User: The target is ribonuclease H from a Deltaproteobacteria bacterium.

Target sequence: MKPMDEERGEDVITVYTDGASSGNPGPAGLGVVLLYRAHRKEISRALGVATNNVAELTAVKVALETIRNRKLPVRIHTDSTYVIGVLGGGWKAKENLDLIAEIRSLIADFASVEFVKVPAHAGVTENERADELARLGAAQSAA

Starting nanobody, numbered sequentially along the chain: EVQLVESGGGLVQAGGSLRLSCVASGITISGDILAWYRQPPGNERDWVATIYRDSTKYADSVKGRFTVSRDNAKNTLYLQMNSLEPEDTATYYCWDEDNKIWGQGTLVTVSS

Computed backbone of the complex, before any changes:
């Protein structure tokens, strides 16, 4: 592991997550884009019927479950204020308590997990791809 | 039909105040993450304020001048805007993150 300044980006797993639901609750899906050095992995998954916030949280869970080298820093990009608040901030969760506890337990197995808010209208290509993957998953739930 | 409808915009002189309302129909907004955004003419939509239960957050440009609040009995989100400046001129939108719904917007024009 070489955490030198020049190689800092090479030793960070960059993640984009998004959830989608039609109807809230409704047919839902998740999207994940994982980037590490030259490697890219994309995940799209149908969730059946779920709320937007459950889809957003589950996308984070799936991303963390997919990462094998938990000694690497992980940076999770999301446009979800809910995810940032309940997982990365000091917001007291009043719903989805079991799911949130499960994700926090997963995070505890990692050396470092950071949540980064994707600004609205920033045109972040990977966040748009995660949204597309989430919508594809939601469409499969509707079928 | 689920809708968010903003009102209370208009023309106001610099230093003045306005109170915006966002009324929800077709959903109950209590417990939701709610926000105000604004879009200045010819610019992108910028975040202004967020409220979730008892927690509020504000963009640096509006701290101390704007207050976001909610009235669950009226199913309404508010934005109290004080000490308005010409730079506050924008169309103001409410946003319900839980349901991923935007309002139609209300125009605020602050004259110098």
């Amino acid at each position: 592991m070489k955490p030198m300044d020049e190689e800092r980006g090479e030793d960070v797993i960059t993640v984009y997550t998004d959830g989608a639901s039609s109807g809230n609750p409704g047919p839902a899906g998740l999207g994940v884009v994982l980037l590490y050095r030259a490697h890219r992995k994309e995940i799209s998954r149908a969730l059946g019927v779920a709320t937007n916030n459950v889809a957003e949280l589950t996308a984070v869970k799936v991303a963390l479950e997919t990462i094998r080298n938990r000694k690497l820093p992980v940076r999770i990009h999301t446009d979800s204020t809910y995810v940032i608040g309940v997982l990365g901030g000091g917001w007291k969760a009043k719903e989805n308590l079991d799911l949130i506890a499960e994700i926090r337990s997963l995070i505890a197995d990692f050396a470092s997990v950071e949540f980064v808010k994707v600004p609205a209208h920033a045109g972040v290509t990977e966040n748009e791809r995660a949204d597309e993957l989430a919508r594809l998953g939601a469409a499969q739930s509707a079928a | 039909e689920v809708q968010l409808v903003e009102s209370g915009g208009g023309l106001v002189q610099a230093g003045g105040s306005l109170r915006l309302s966002c009324v929800a129909s077709g959903i109950t907004i209590s417990g939701d993450i709610l926000a105000w955004y604004r879009q200045p003419p010819g610019n992108e939509r910028d975040w202004v304020a967020t409220i979730y239960r008892d927690s509020t957050k504000y963009a640096d440009s509006v701290k101390g001048r704007f207050t976001v609040s909610r009235d669950n009995a009226k199913n309404t989100l508010y934005l109290q805007m004080n000490s308005l400046e010409p730079e506050d001129t924008a169309t103001y939108y409410c946003w319900d993150e839980d349901n991923k719904i935007w309002g139609q917007g209300t125009l605020v024009t602050v004259s110098s």

Model: All structures and binding effects here are predicted, not measured.

User: Does the Lys57→Leu mutant bind more tightly than the starting nanobody?

Model: Yes, it is predicted to bind more tightly, and it becomes the current lead. Lys57 in CDR2 has no steady partner, whereas leucine rests against the target's Ile84 and Trp91, a hydrophobic patch that probably suits it better. The pose also shifts: the binder's Trp47 and Thr50 gain contacts with target Thr81, while its Ile33 leaves Thr81 and Trp91.

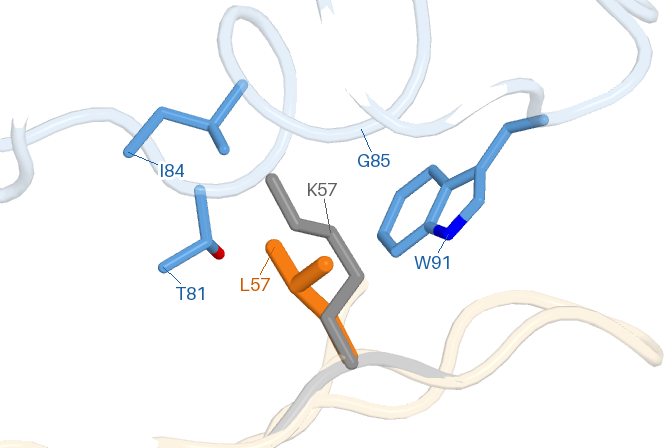
Lys57→Leu near target Ile84 and Trp91, with the old binder overlaid on the new pose (old side chain gray, new orange, target blue). Only one of the repeated predictions is pictured each time, with dashes for its possible hydrogen bonds; only those that persist from model to model count as bonds in the text.

User: What does Ile33→Leu do to binding?

Model: Predicted binding becomes weaker, so the lead stands. Both side chains at this CDR1 position touch target Tyr82, but the binder's Glu97 loses its hydrogen bonds to target Thr81. Leucine's different branching may disturb the neighboring fit.

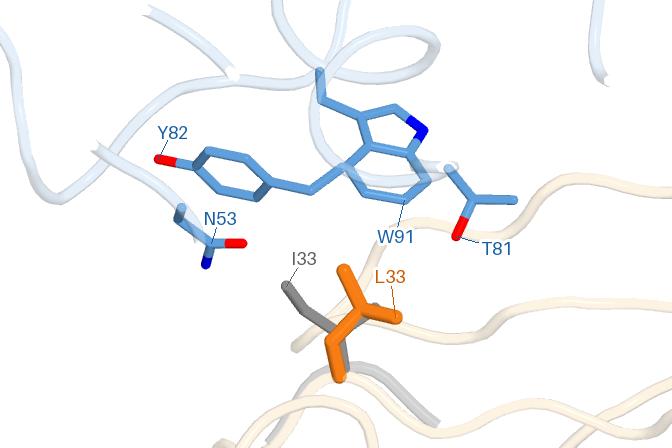
Ile33→Leu with target Thr81, Tyr82 and Trp91.

User: Is Glu97→Leu something I'd regret ordering?

Model: Probably; predicted binding gets far worse. Glu97 in CDR3 hydrogen-bonds to the target's Thr81 side chain and to the backbone of Thr81 and Tyr82. Leucine's side chain cannot make such bonds, which may be why the mutant cannot be placed reliably.

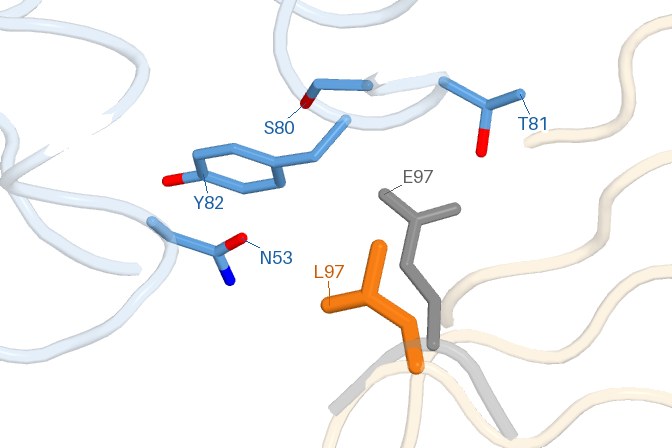
Glu97→Leu overlaid on the earlier pose, beside target Ser80, Thr81 and Tyr82.

User: Is Asp98→Ser a gain or a loss?

Model: A loss, by the prediction. The backbone of Asp98 in CDR3 hydrogen-bonds to target Asn24 and Asn52, and serine keeps only the link to Asn24. Aspartate may help hold the loop where it can reach both.

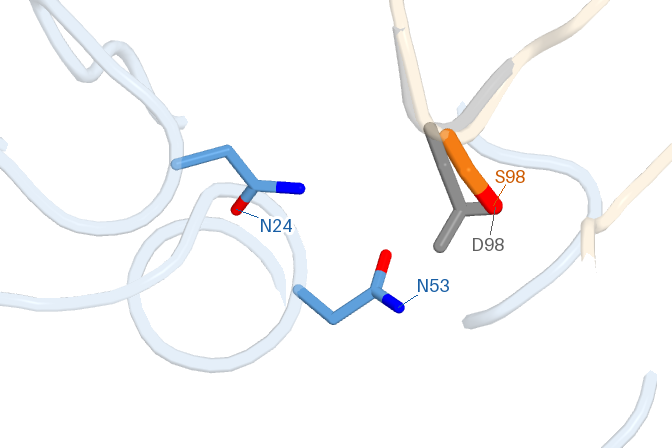
Asp98→Ser with target Asn24 and Asn53.

User: If Lys100→Leu were made, would binding suffer?

Model: Yes, it is expected to suffer greatly. In the current lead, this CDR3 lysine only grazes target Asn52, yet leucine leaves no dependable pose. That light contact hardly explains the drop. In the starting model, though, Lys100 forms a salt bridge with target Glu56, so its charge may matter.

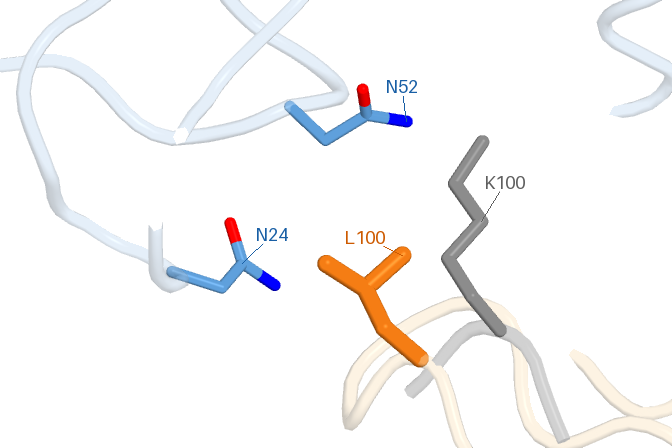
Lys100→Leu with target Asn24 and Asn52.

User: Evaluate the effect of Ile33→Ser on affinity.

Model: Predicted affinity increases, and Ser33 joins Leu57 in the current lead. Isoleucine presses against target Tyr82, while serine just brushes it and Thr81. The benefit may arise elsewhere: the binder's Tyr52 gains a hydrogen bond to the backbone of target Lys94, its Asn99 bonds to target Asn24, and its Glu44 meets target His121. A backbone bond from binder Thr56 to target Trp91 is lost.

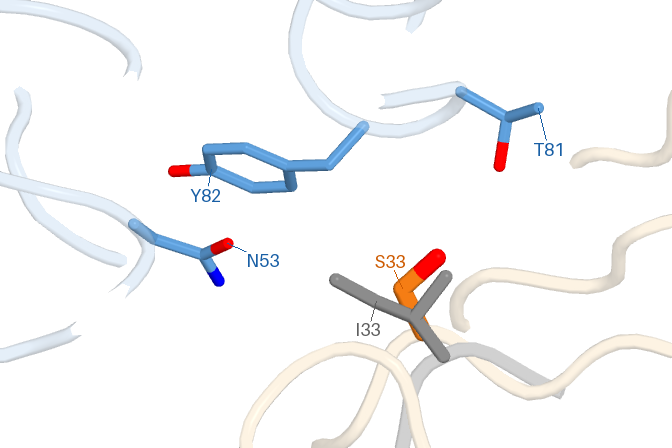
Ile33→Ser with target Asn53, Thr81 and Tyr82.

User: Does the Ser55→Asn mutant bind more tightly than the current lead?

Model: No, computed binding is essentially unchanged, so serine stays. Either residue at this CDR2 position lies against target Trp91, suggesting room for a slightly larger polar group. The contact between binder Glu44 and target His121 disappears at no apparent cost.

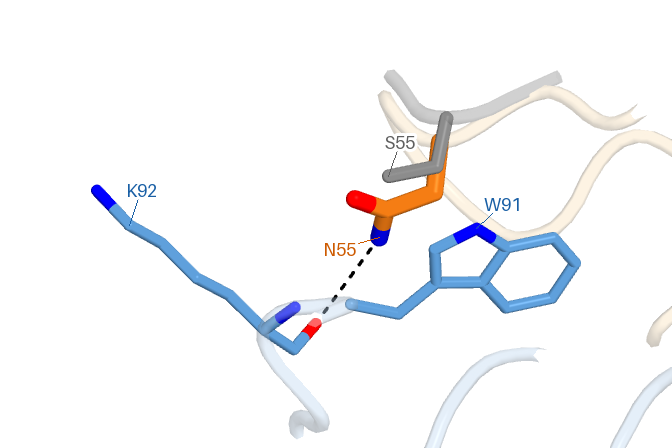
Ser55→Asn with target Trp91 and Lys92.

User: What consequence does Asn99→His have?

Model: Modelled binding becomes weaker. Asn99 in CDR3 hydrogen-bonds to target Asn24, which histidine only skims. The bulkier ring probably cannot reproduce the amide's geometry, and new contacts elsewhere, including binder Tyr37 against target Ala120, do not make up for it.

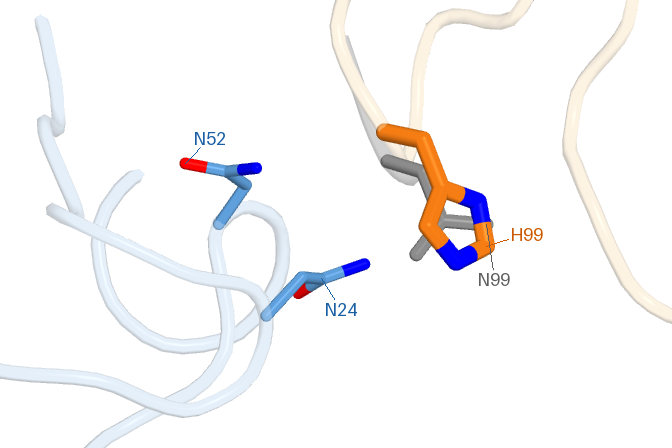
Asn99→His with target Asn24 and Asn52.

User: Would I regret ordering Thr50→Ser?

Model: Probably; binding is predicted to get much worse. The contacts do not explain this: serine at this CDR2 position keeps the hydrogen bond to target Thr81 and still lies against Thr81 and Trp91. Threonine's methyl group might fill space or steady the hydroxyl, but that is conjecture.

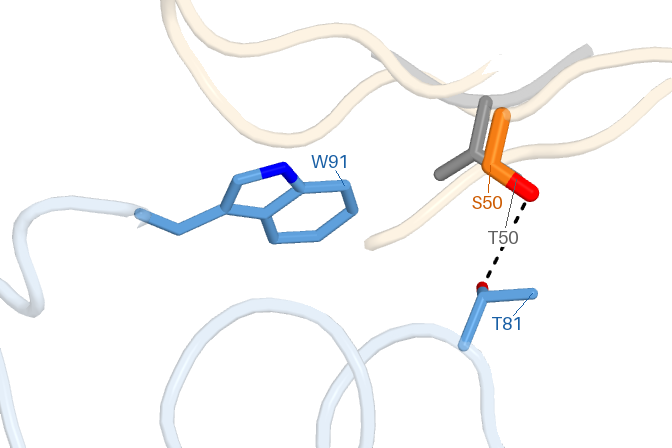
Thr50→Ser with target Thr81 and Trp91.

User: In your view, is Ser55→Arg a gain or a loss?

Model: Seemingly a large loss in predicted binding. Ser55 sits against target Trp91, whereas the arginine mutant finds no convincing placement. A long, charged side chain may not fit where serine and asparagine do.

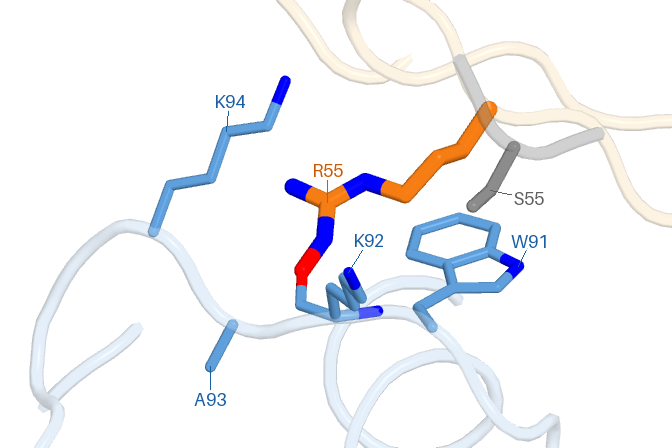
Ser55→Arg with target Trp91, Lys92, Ala93 and Lys94.

User: Would binding suffer with Tyr52→Ser?

Model: Yes, severely, according to the prediction. Tyr52 in CDR2 nestles among the target's Tyr82, Trp91 and Ala93 and hydrogen-bonds to its Lys94 backbone. With serine the pose becomes uncertain, probably because so short a residue can neither cover that aromatic surface nor reach the backbone.

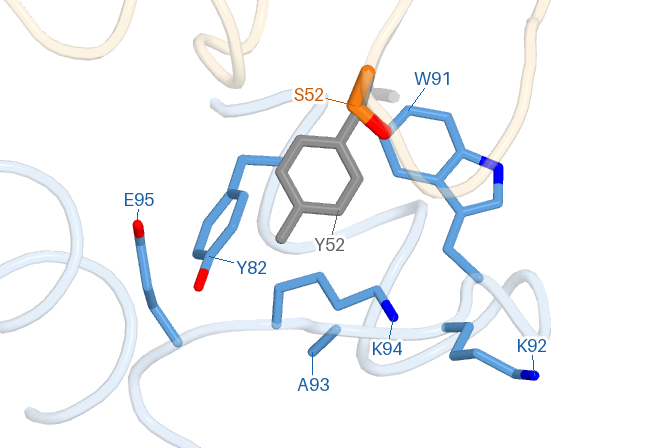
Tyr52→Ser overlaid on the earlier pose, beside target Tyr82, Trp91, Ala93 and Lys94.

User: Assess how Ser55→Leu affects affinity.

Model: Computed affinity decreases sharply. Serine's contact with target Trp91 gives way to a complex that cannot be modelled with confidence. Leucine might seem a natural partner for tryptophan, but together with the asparagine and arginine mutants, this suggests a preference for compact polar residues here.

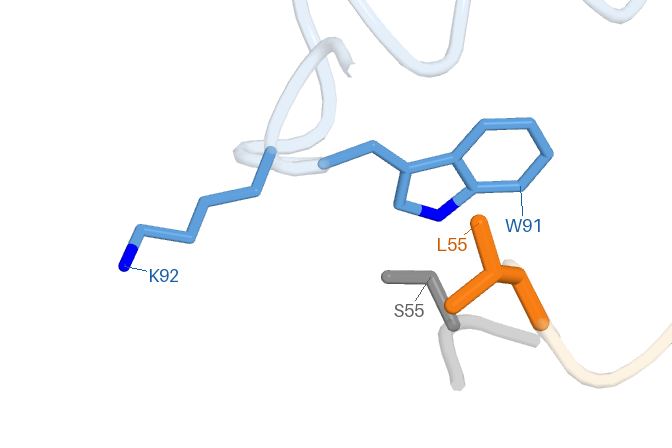
Ser55→Leu with target Trp91 and Lys92.

User: Does the Ser33→Thr mutant bind more tightly than the current lead?

Model: Yes, tighter binding is predicted, and Thr33 is carried forward with Leu57. Serine's glancing touch on target Tyr82 becomes firmer packing, and the binder's Glu97 gains a hydrogen bond to target Ser80. Threonine may offer a useful balance, fuller than serine but smaller and more polar than isoleucine or leucine.

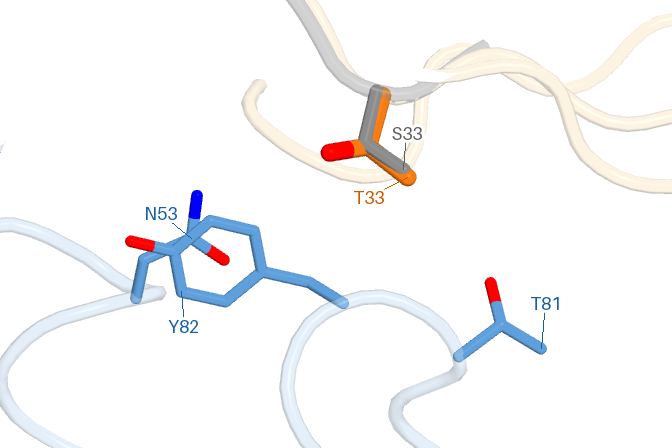
Ser33→Thr with target Asn53, Thr81 and Tyr82.

User: What consequence does Arg53→Asn have for binding?

Model: Essentially none is predicted, so arginine stays. Arg53 in CDR2 forms a salt bridge with target Glu95 but also lies against the like-charged target Lys94. Asparagine keeps only the contact with Lys94, so losing an attraction and a repulsion together may cancel out.

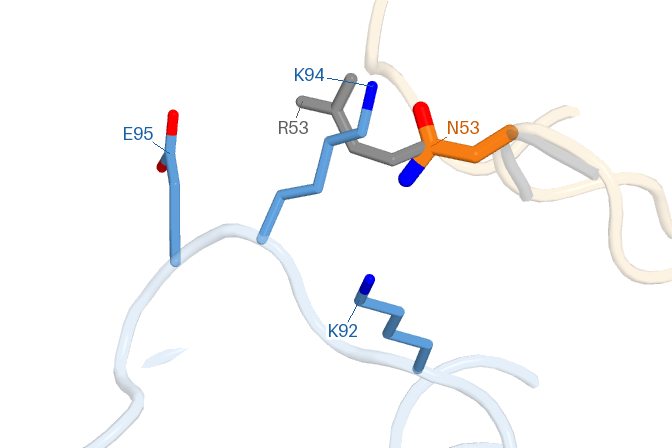
Arg53→Asn with target Lys92, Lys94 and Glu95.

User: Binding-wise, is Thr50→Gln a mutation I'd regret?

Model: Probably; modelled binding gets far worse. Threonine hydrogen-bonds to target Thr81 and fits against Trp91, while glutamine yields no trustworthy pose. Since both shorter serine and longer glutamine fare badly, the site seems to need threonine's shape as well as its polarity.

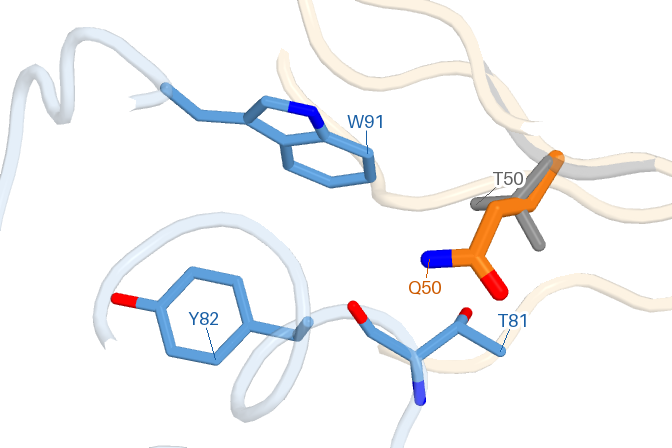
Thr50→Gln overlaid on the earlier pose, beside target Thr81, Tyr82 and Trp91.

User: Would you call Arg53→Ser a gain or a loss?

Model: Seemingly neither; the prediction is a wash, and the current lead stands. Serine gives up the salt bridge to target Glu95, but it hydrogen-bonds to target Lys94 and removes the like-charge pairing there. As with asparagine, the trade appears even.

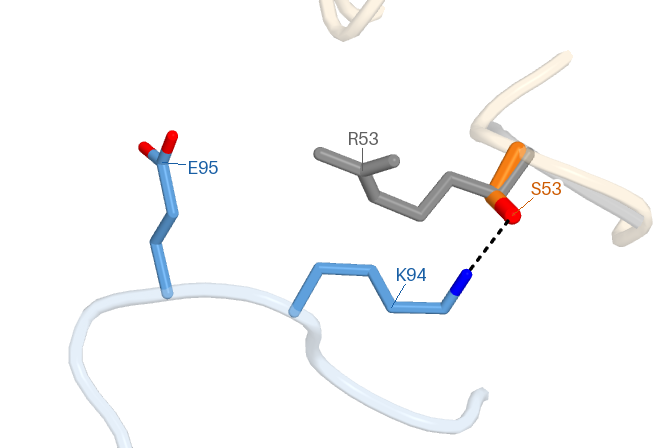
Arg53→Ser with target Lys94 and Glu95.

User: If Glu97→Ala were made, would binding suffer?

Model: Yes, predicted binding falls steeply. Glutamate's hydrogen bonds to target Ser80, Thr81 and Tyr82 vanish, and the nanobody adopts a different pose, with the alanine backbone bonding to target Ser22. Alongside the leucine mutant, this suggests that the carboxylate anchors the nanobody's orientation.

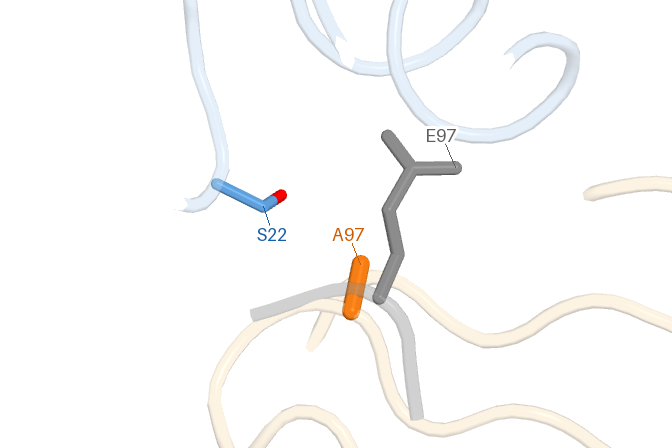
Glu97→Ala near target Ser22, with the old binder overlaid on the new pose.

User: Which design comes out best overall?

Model: The nanobody carrying Lys57→Leu and Ile33→Thr, the latter reached through serine. It is predicted to bind far better than the start, with a confidently modelled interface.

Final sequence: EVQLVESGGGLVQAGGSLRLSCVASGITISGDTLAWYRQPPGNERDWVATIYRDSTLYADSVKGRFTVSRDNAKNTLYLQMNSLEPEDTATYYCWDEDNKIWGQGTLVTVSS

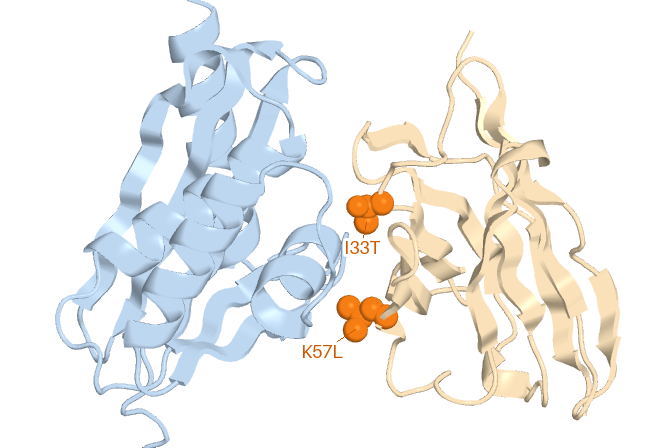
The whole final complex, with the target pale blue, the binder pale orange, and its changed side chains, Thr33 and Leu57, as orange spheres.

User: What does this target want from a binder?

Model: The predictions favor a polar anchor beside closely fitted packing. The anchor is the binder's Glu97, bonding to target Ser80, Thr81 and the Tyr82 backbone. Around target Thr81, Tyr82 and Trp91, they favor a binder with aromatic Tyr52, threonine at 50 and 33, hydrophobic Leu57, and serine or asparagine at 55. In CDR3, Asp98 and Asn99 engage the target's cluster of Asn24, Asn52 and Asn53, while Lys100 pairs with target Glu56. Binder position 53 is more forgiving, accepting arginine, asparagine or serine.

The predictions argue against nonpolar replacements for the binder's Glu97 or Lys100, shrinking Tyr52, resizing Thr50, and bulky residues at 55. Leucine at 33, serine at 98 and histidine at 99 carry smaller but clear predicted costs.